# Designing a nanobody against octopus profilin

The target is profilin from octopus, a member of a family of small actin-binding proteins.

Target sequence: MENPLMILQEILMKTQHVQQAAIVDARSNMVKASSIGFTLDYEALANFQFAFKNPMLIRERGLEYNKMLYTVVRAEPDVVYAKLDKRGIVLVKTNTFIVVATYIEGMYPSVCVEAVERLADYLKFKNK

The site is mostly helical and draws on two stretches of the target chain. One supplies M6, I7, E10, I11, K14 and T15, and the other V111, E114, A115, R118, Y122, F125 and K126. Loops contribute H17 and Y108.

The binder is a nanobody of 118 residues, numbered sequentially along its chain rather than by an antibody convention.

Starting sequence: EVQLQESGGGLVQAGGSLRLSCAASGSISRIFSAGWYRQAPGKQREVVAVIFGESLIDYVDSVKGRFTISRDNAKNTVYLQMNSLKPEDTAVYYCNVLRISSPPGREWGKGTLVTVSS

This is the structural model for those sequences.
Amino acid sequence: MENPLMILQEILMKTQHVQQAAIVDARSNMVKASSIGFTLDYEALANFQFAFKNPMLIRERGLEYNKMLYTVVRAEPDVVYAKLDKRGIVLVKTNTFIVVATYIEGMYPSVCVEAVERLADYLKFKNK
Amino acid sequence: EVQLQESGGGLVQAGGSLRLSCAASGSISRIFSAGWYRQAPGKQREVVAVIFGESLIDYVDSVKGRFTISRDNAKNTVYLQMNSLKPEDTAVYYCNVLRISSPPGREWGKGTLVTVSS
């Protein structure tokens, strides 16, 4: 992927309905790009990988992120949507990347979700 | 609900050109990004060209140098200029837009048929 920060900004951040976002290498968990001030520690990334591998468990247990438990509203091997009150987290895995995005109060969850799905389509289109 | 109207399809001989248009209408319509997709009979829908905001444009390899996506913000319209058409470009072409409005959403057009004869 050439210029992952530009792709993150143009497809996600400029919608103004994505609070924080990152593009992560799906095999190494290396963060390829992230929004300013967004930190994904090893525990968060391990939990995301676990969620993709265990979608049925995560539907039941929820997704822990930043010491809070989010209610999972959708979980598949390559898609996890979770929410907690007016905030949410969207995870999409492609062949080579994980896209992470969050939204908070005042943002439309549907725009965040649609933007992440469009980024995933773009990555798949580039065979990523 | 946003209404998308695709036009410009038709029958054309190989080597010819067509220009597809996708006009978006509605009381609360602001296009953030758009794309053209196509589906040949018996095949899955595939992306052809995408435009994100004002600056990020990309194409599937098989149409690079032949197709050009563009937009006219004043007309709220997205275009696909298709040159040097080949029989394998035969498909129904769909426009898709992502709008940032209330309610926000992704809208699809009804499609326009492009048939390229040899």

All structures and binding outcomes here are computed predictions, and none comes from an experiment. Each candidate is built on the running best and compared with it. At first that is the starting design, which has no reliable placement on the target.

## 1. F52V and Y59M

With the CDR2 mutations F52V and Y59M, predicted affinity falls. Neither this candidate nor the starting design has a dependable pose, so contacts cannot explain the drop, and the two mutations cannot be judged separately. Both are discarded.

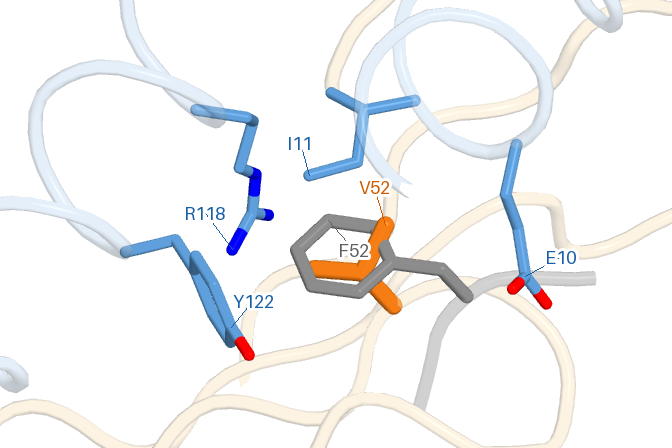
Binder mutation F52V, with the old side chain in gray, the new one in orange and target residues E10, I11, R118 and Y122 in blue. Only one of the repeated predictions is pictured each time, with dashes for its possible hydrogen bonds; the description keeps to bonds found in a majority of the models.

## 2. F32I

F32I in CDR1 is expected to hurt. It trades an aromatic ring for a smaller, branched side chain, but the complex is too uncertain to show why that matters. The binder keeps F32.

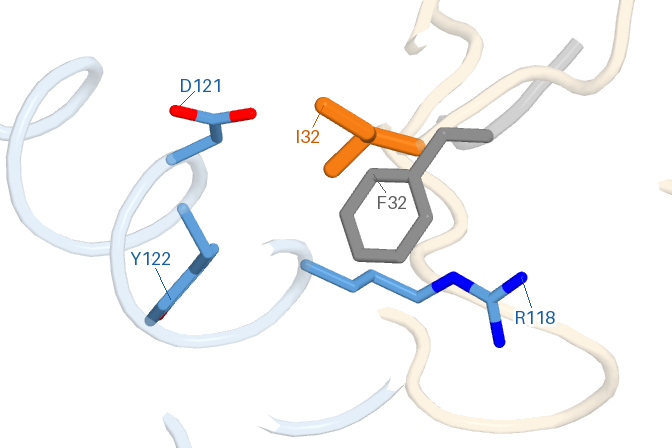
F32I with target residues R118, D121 and Y122, the old binder overlaid on the new pose.

## 3. F32M, L56F and Y59V

Combining F32M in CDR1 with L56F and Y59V in CDR2 leaves predicted affinity about the same. There is still no trustworthy interface to interpret. The mutations may each be neutral or may offset one another, and none is kept.

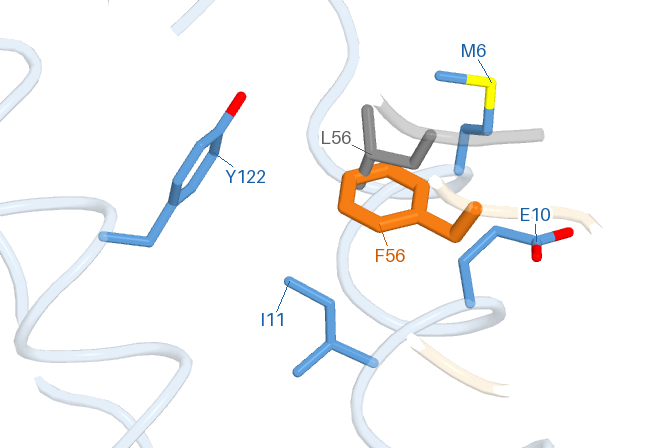
L56F with target residues M6, E10, I11 and Y122.

## 4. S33Y

Predicted affinity rises with S33Y in CDR1. The binder now takes a defined pose, in which Y33 rests against target R118. An aromatic ring offers a broad surface to a long arginine side chain, which may help settle the binder on the site. This candidate becomes the running best.

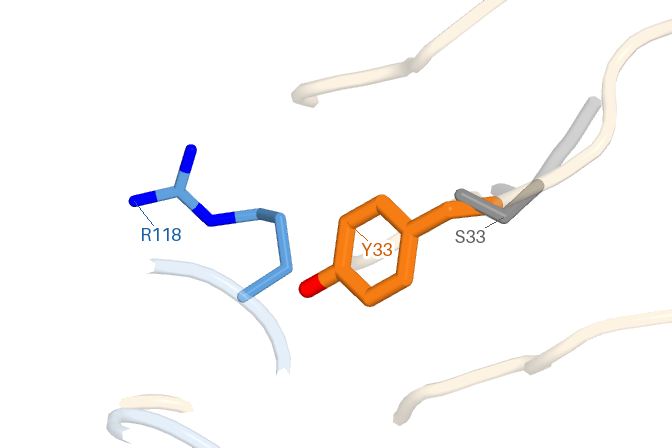
S33Y with target residue R118.

## 5. S102G

S102G in CDR3 is expected to make little difference. The serine only grazes target Y108 and V111, and the glycine just brushes Y108. The position appears to lie at the rim of the interface, with little to lose. S102 stays.

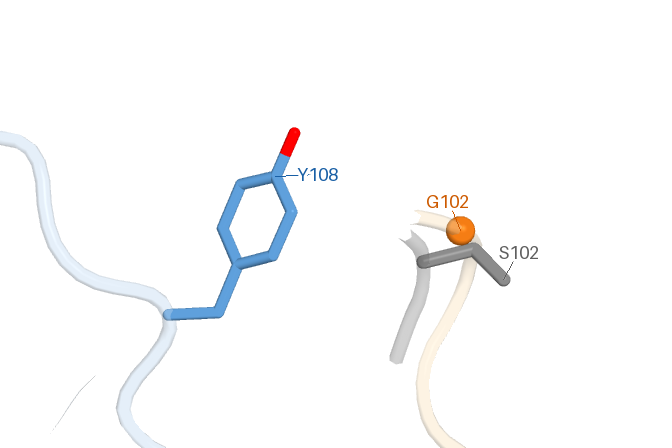
S102G with target residue Y108.

## 6. L98F

With L98F in CDR3, predicted affinity rises sharply. The leucine lies against target V111, E114 and A115, and the phenylalanine against V111 and E114, so local contacts alone do not explain the gain.

The interface changes elsewhere, however. In CDR3, the backbone hydrogen bond from I100 to target H17 disappears, and P104 leaves target S110 and E114. In CDR2, the backbones of E54 and S55 and the S55 side chain all gain hydrogen bonds to target E10. The larger ring may reseat the binder so that CDR2 can cradle this carboxylate. L98F joins S33Y in the running best.

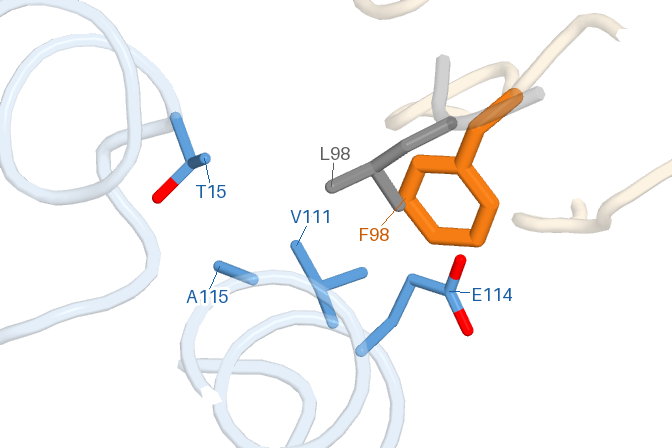
L98F with target residues T15, V111, E114 and A115.

## 7. F32Y and S55T

Together, F32Y in CDR1 and S55T in CDR2 are expected to hurt badly. Binder F32 touches target I11, K14 and T15. The tyrosine adds a hydrogen bond to the I11 backbone but gives up K14. Binder T55 keeps a side-chain hydrogen bond to target E10 and loses the backbone one.

Hydrogen bonds from the binder's E54 backbone to E10 and from binder D58 to target Y122 also vanish. These losses plausibly outweigh the new bond, though this candidate alone cannot apportion the blame. Neither mutation is kept.

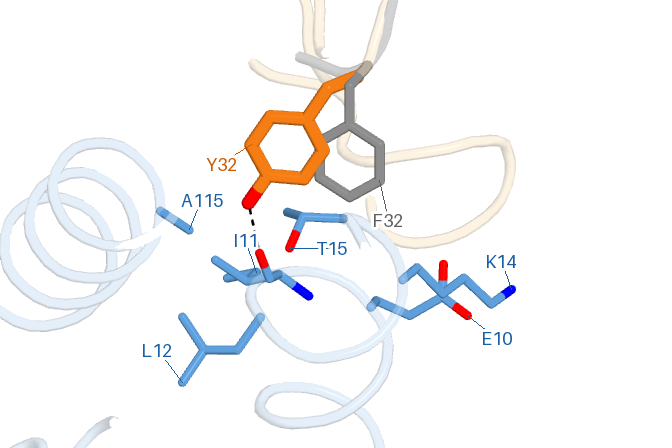
F32Y with target residues including I11, K14 and T15.

## 8. I100L

Predicted affinity holds roughly steady with I100L in CDR3. The isoleucine contacts target T15 and V111, while the leucine contacts only T15. The V111 contact from this position seems dispensable. The running best is unchanged.

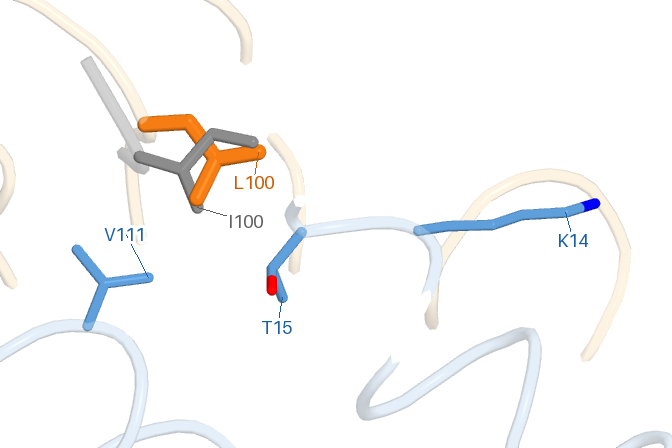
I100L with target residues K14, T15 and V111.

## 9. F52W and I100V

When F52W in CDR2 is paired with I100V in CDR3, predicted affinity falls steeply. Beforehand, binder F52 sits against target I11, R118 and Y122, bridging both stretches of the site, and I100 meets target T15 and V111. Afterwards the binder can no longer be placed reliably. Tryptophan may be too bulky for that central spot, but the shorter valine could also contribute. Both are dropped.

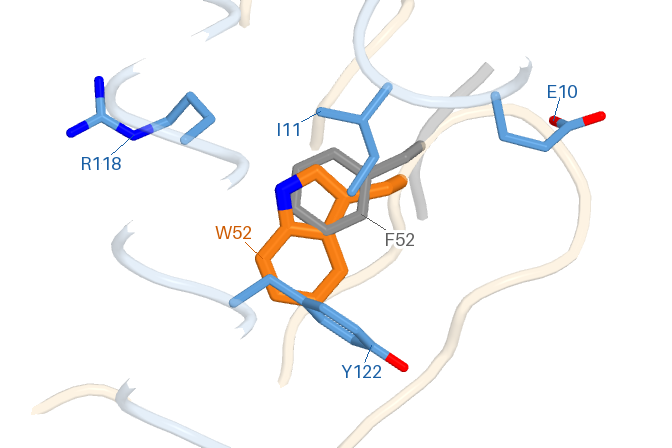
F52W with target residues E10, I11, R118 and Y122.

## 10. S55T

On its own, S55T in CDR2 is expected to hurt considerably. The hydroxyl still bonds to target E10, but the backbone bonds to E10 from binder positions 54 and 55 are gone. Binder F32 also parts from target I11, and binder L56 from target M6.

Threonine branches right next to the backbone, which may disfavor the loop shape that holds E10. This mutation could therefore account for much of the loss in candidate 7. S55 stays.

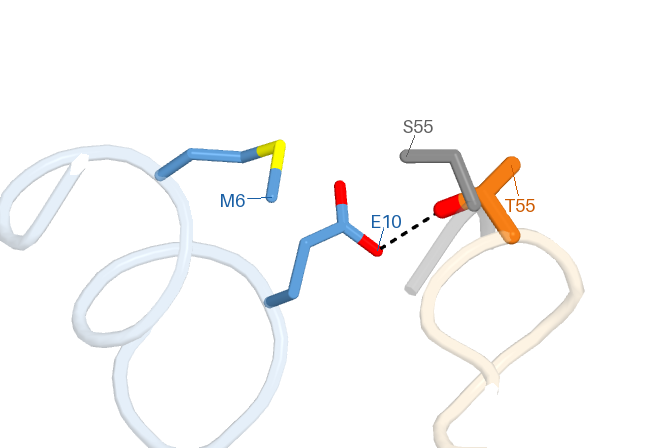
S55T with target residues M6 and E10.

## 11. L56Y

L56Y in CDR2 brings a large fall in predicted affinity. The leucine nestles among target M6, I7, E10, I11 and Y122, a largely nonpolar patch. The tyrosine retains M6, I7 and Y122 and hydrogen-bonds to Y122, but loses E10 and I11.

The hydrogen bonds from binder E54 and S55 to E10 all break as well. The longer, rigid side chain probably pushes the loop out of place, and the running best keeps L56.

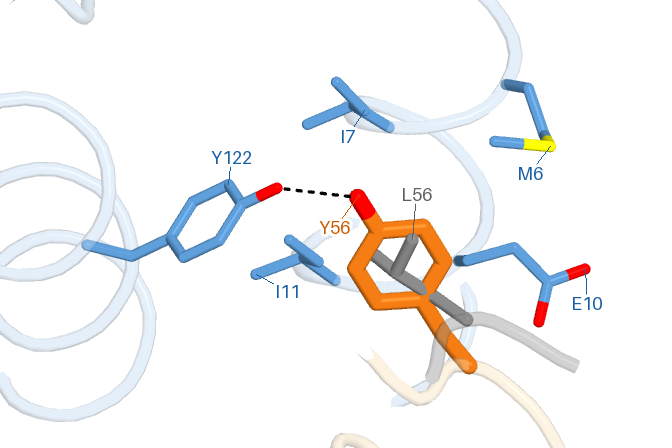
L56Y with target residues M6, I7, E10, I11 and Y122.

## 12. S55R, I100L and R106T

The combination of S55R in CDR2 with I100L and R106T in CDR3 is expected to help. Binder R55 preserves the backbone bond to target E10 and replaces the serine's hydroxyl bond with packing and a salt bridge, although it brings positive charge near target K14. L100 again touches target T15 and not V111.

Binder R106 has a salt bridge with target E114 but lies against the like-charged target R118. T106 instead hydrogen-bonds to R118, and binder N96 now does too. Relief of that repulsion is a plausible contributor, as is the new salt bridge, but neither is tested alone here. All three mutations enter the running best.

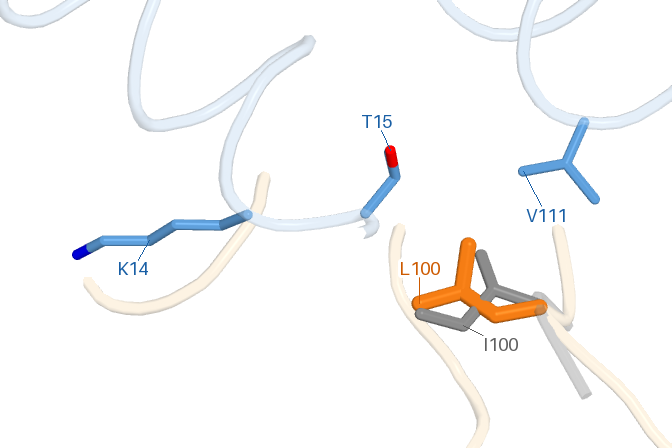
I100L with target residues K14, T15 and V111.

## 13. R55N and L56N

Predicted affinity falls heavily with R55N and L56N in CDR2. N55 makes no lasting contact in place of the arginine's hold on target E10. N56 only skims target M6 and E10, and its polar amide is probably a poor match for the patch that leucine fills.

The binder seems to shift, with framework residues Y37 and V47 reaching target D121. Meanwhile binder E54 loses its backbone bond to E10, and binder F52 and D58 lose packing against target R118 and Y122, respectively. The pair is rejected.

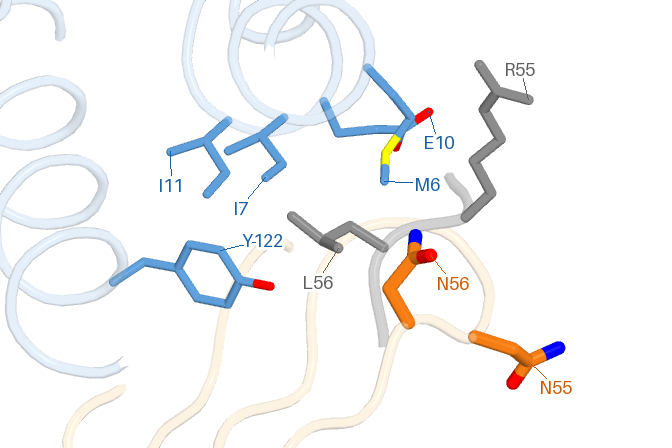
R55N and L56N with target residues M6, I7, E10, I11 and Y122.

## 14. Y33S and E54D

With Y33S in CDR1 and E54D in CDR2, predicted affinity rises. The restored serine hydrogen-bonds to target R118 in place of the tyrosine's packing, and binder F52 also stops leaning on R118. D54 preserves the glutamate's backbone bond to target E10 and its packing and salt bridge with target K14, although its negative charge now lies near E10.

The tyrosine that helps in candidate 4 appears unnecessary in this setting, perhaps because other contacts now fix the pose. Either mutation could supply the gain, and both are carried forward.

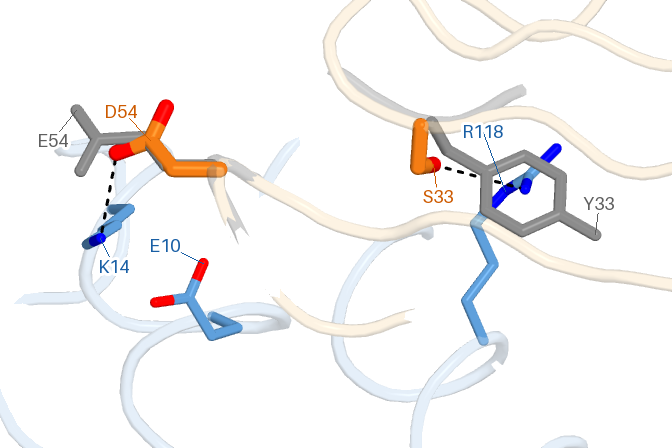
Y33S and E54D with target residues E10, K14 and R118.

## 15. R55A

R55A in CDR2 leaves predicted affinity essentially level. Alanine keeps the backbone hydrogen bond to target E10, while shedding the packing, the salt bridge and the closeness to target K14's charge. This suggests that the arginine's benefits and costs roughly cancel, and that the backbone bond matters most. The running best keeps R55.

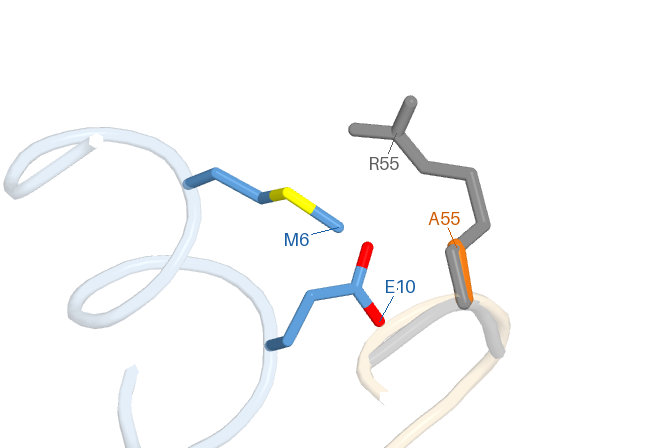
R55A with target residues M6 and E10.

## The resulting design

Candidate 14 is the best overall, with a confidently modelled interface and predicted affinity far above that of the starting design. It carries E54D, S55R, L98F, I100L and R106T, with position 33 back at serine.

Final sequence: EVQLQESGGGLVQAGGSLRLSCAASGSISRIFSAGWYRQAPGKQREVVAVIFGDRLIDYVDSVKGRFTISRDNAKNTVYLQMNSLKPEDTAVYYCNVFRLSSPPGTEWGKGTLVTVSS

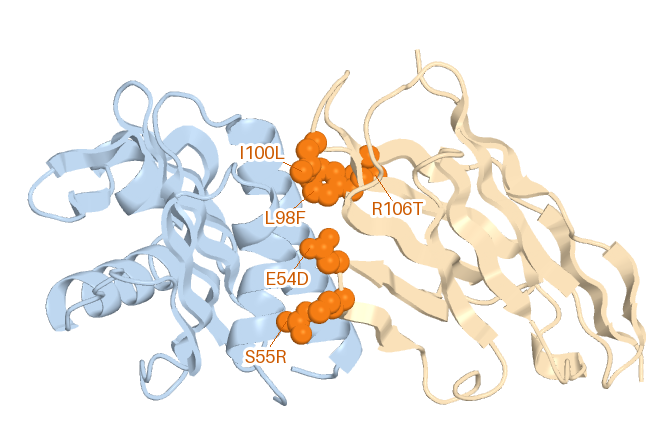
The whole final complex, with the target in pale blue, the binder in pale orange and side chains that differ from the start as orange spheres.

## What this target wants from a binder

The predictions favor a CDR2 loop whose backbone at positions 54 and 55 hydrogen-bonds to target E10. An acidic residue at 54 pairs with target K14, while serine, arginine and alanine at 55 all preserve the backbone bond.

They also favor closely fitted nonpolar side chains. Binder L56 fills the patch around target M6, I7, I11 and Y122, binder F52 bridges I11 and Y122, and binder F98 covers target V111, E114, A115 and R118. Around these, binder F32 and either leucine or isoleucine at 100 meet target T15, and binder V47, V50 and V60 lie against target Y122 or F125.

In the best model, neutral polar side chains at binder positions 33, 96 and 106 hydrogen-bond to target R118, and binder D58 engages target Y122 and K126.

The predictions argue against threonine at 55, tyrosine at 56 and, in the starting design, isoleucine at 32. Asparagine at 55 and 56 and replacements for F52 are also suspect, though they are tried only in combinations. A new hydrogen bond is not expected to pay off if it comes at the cost of the backbone's hold on target E10.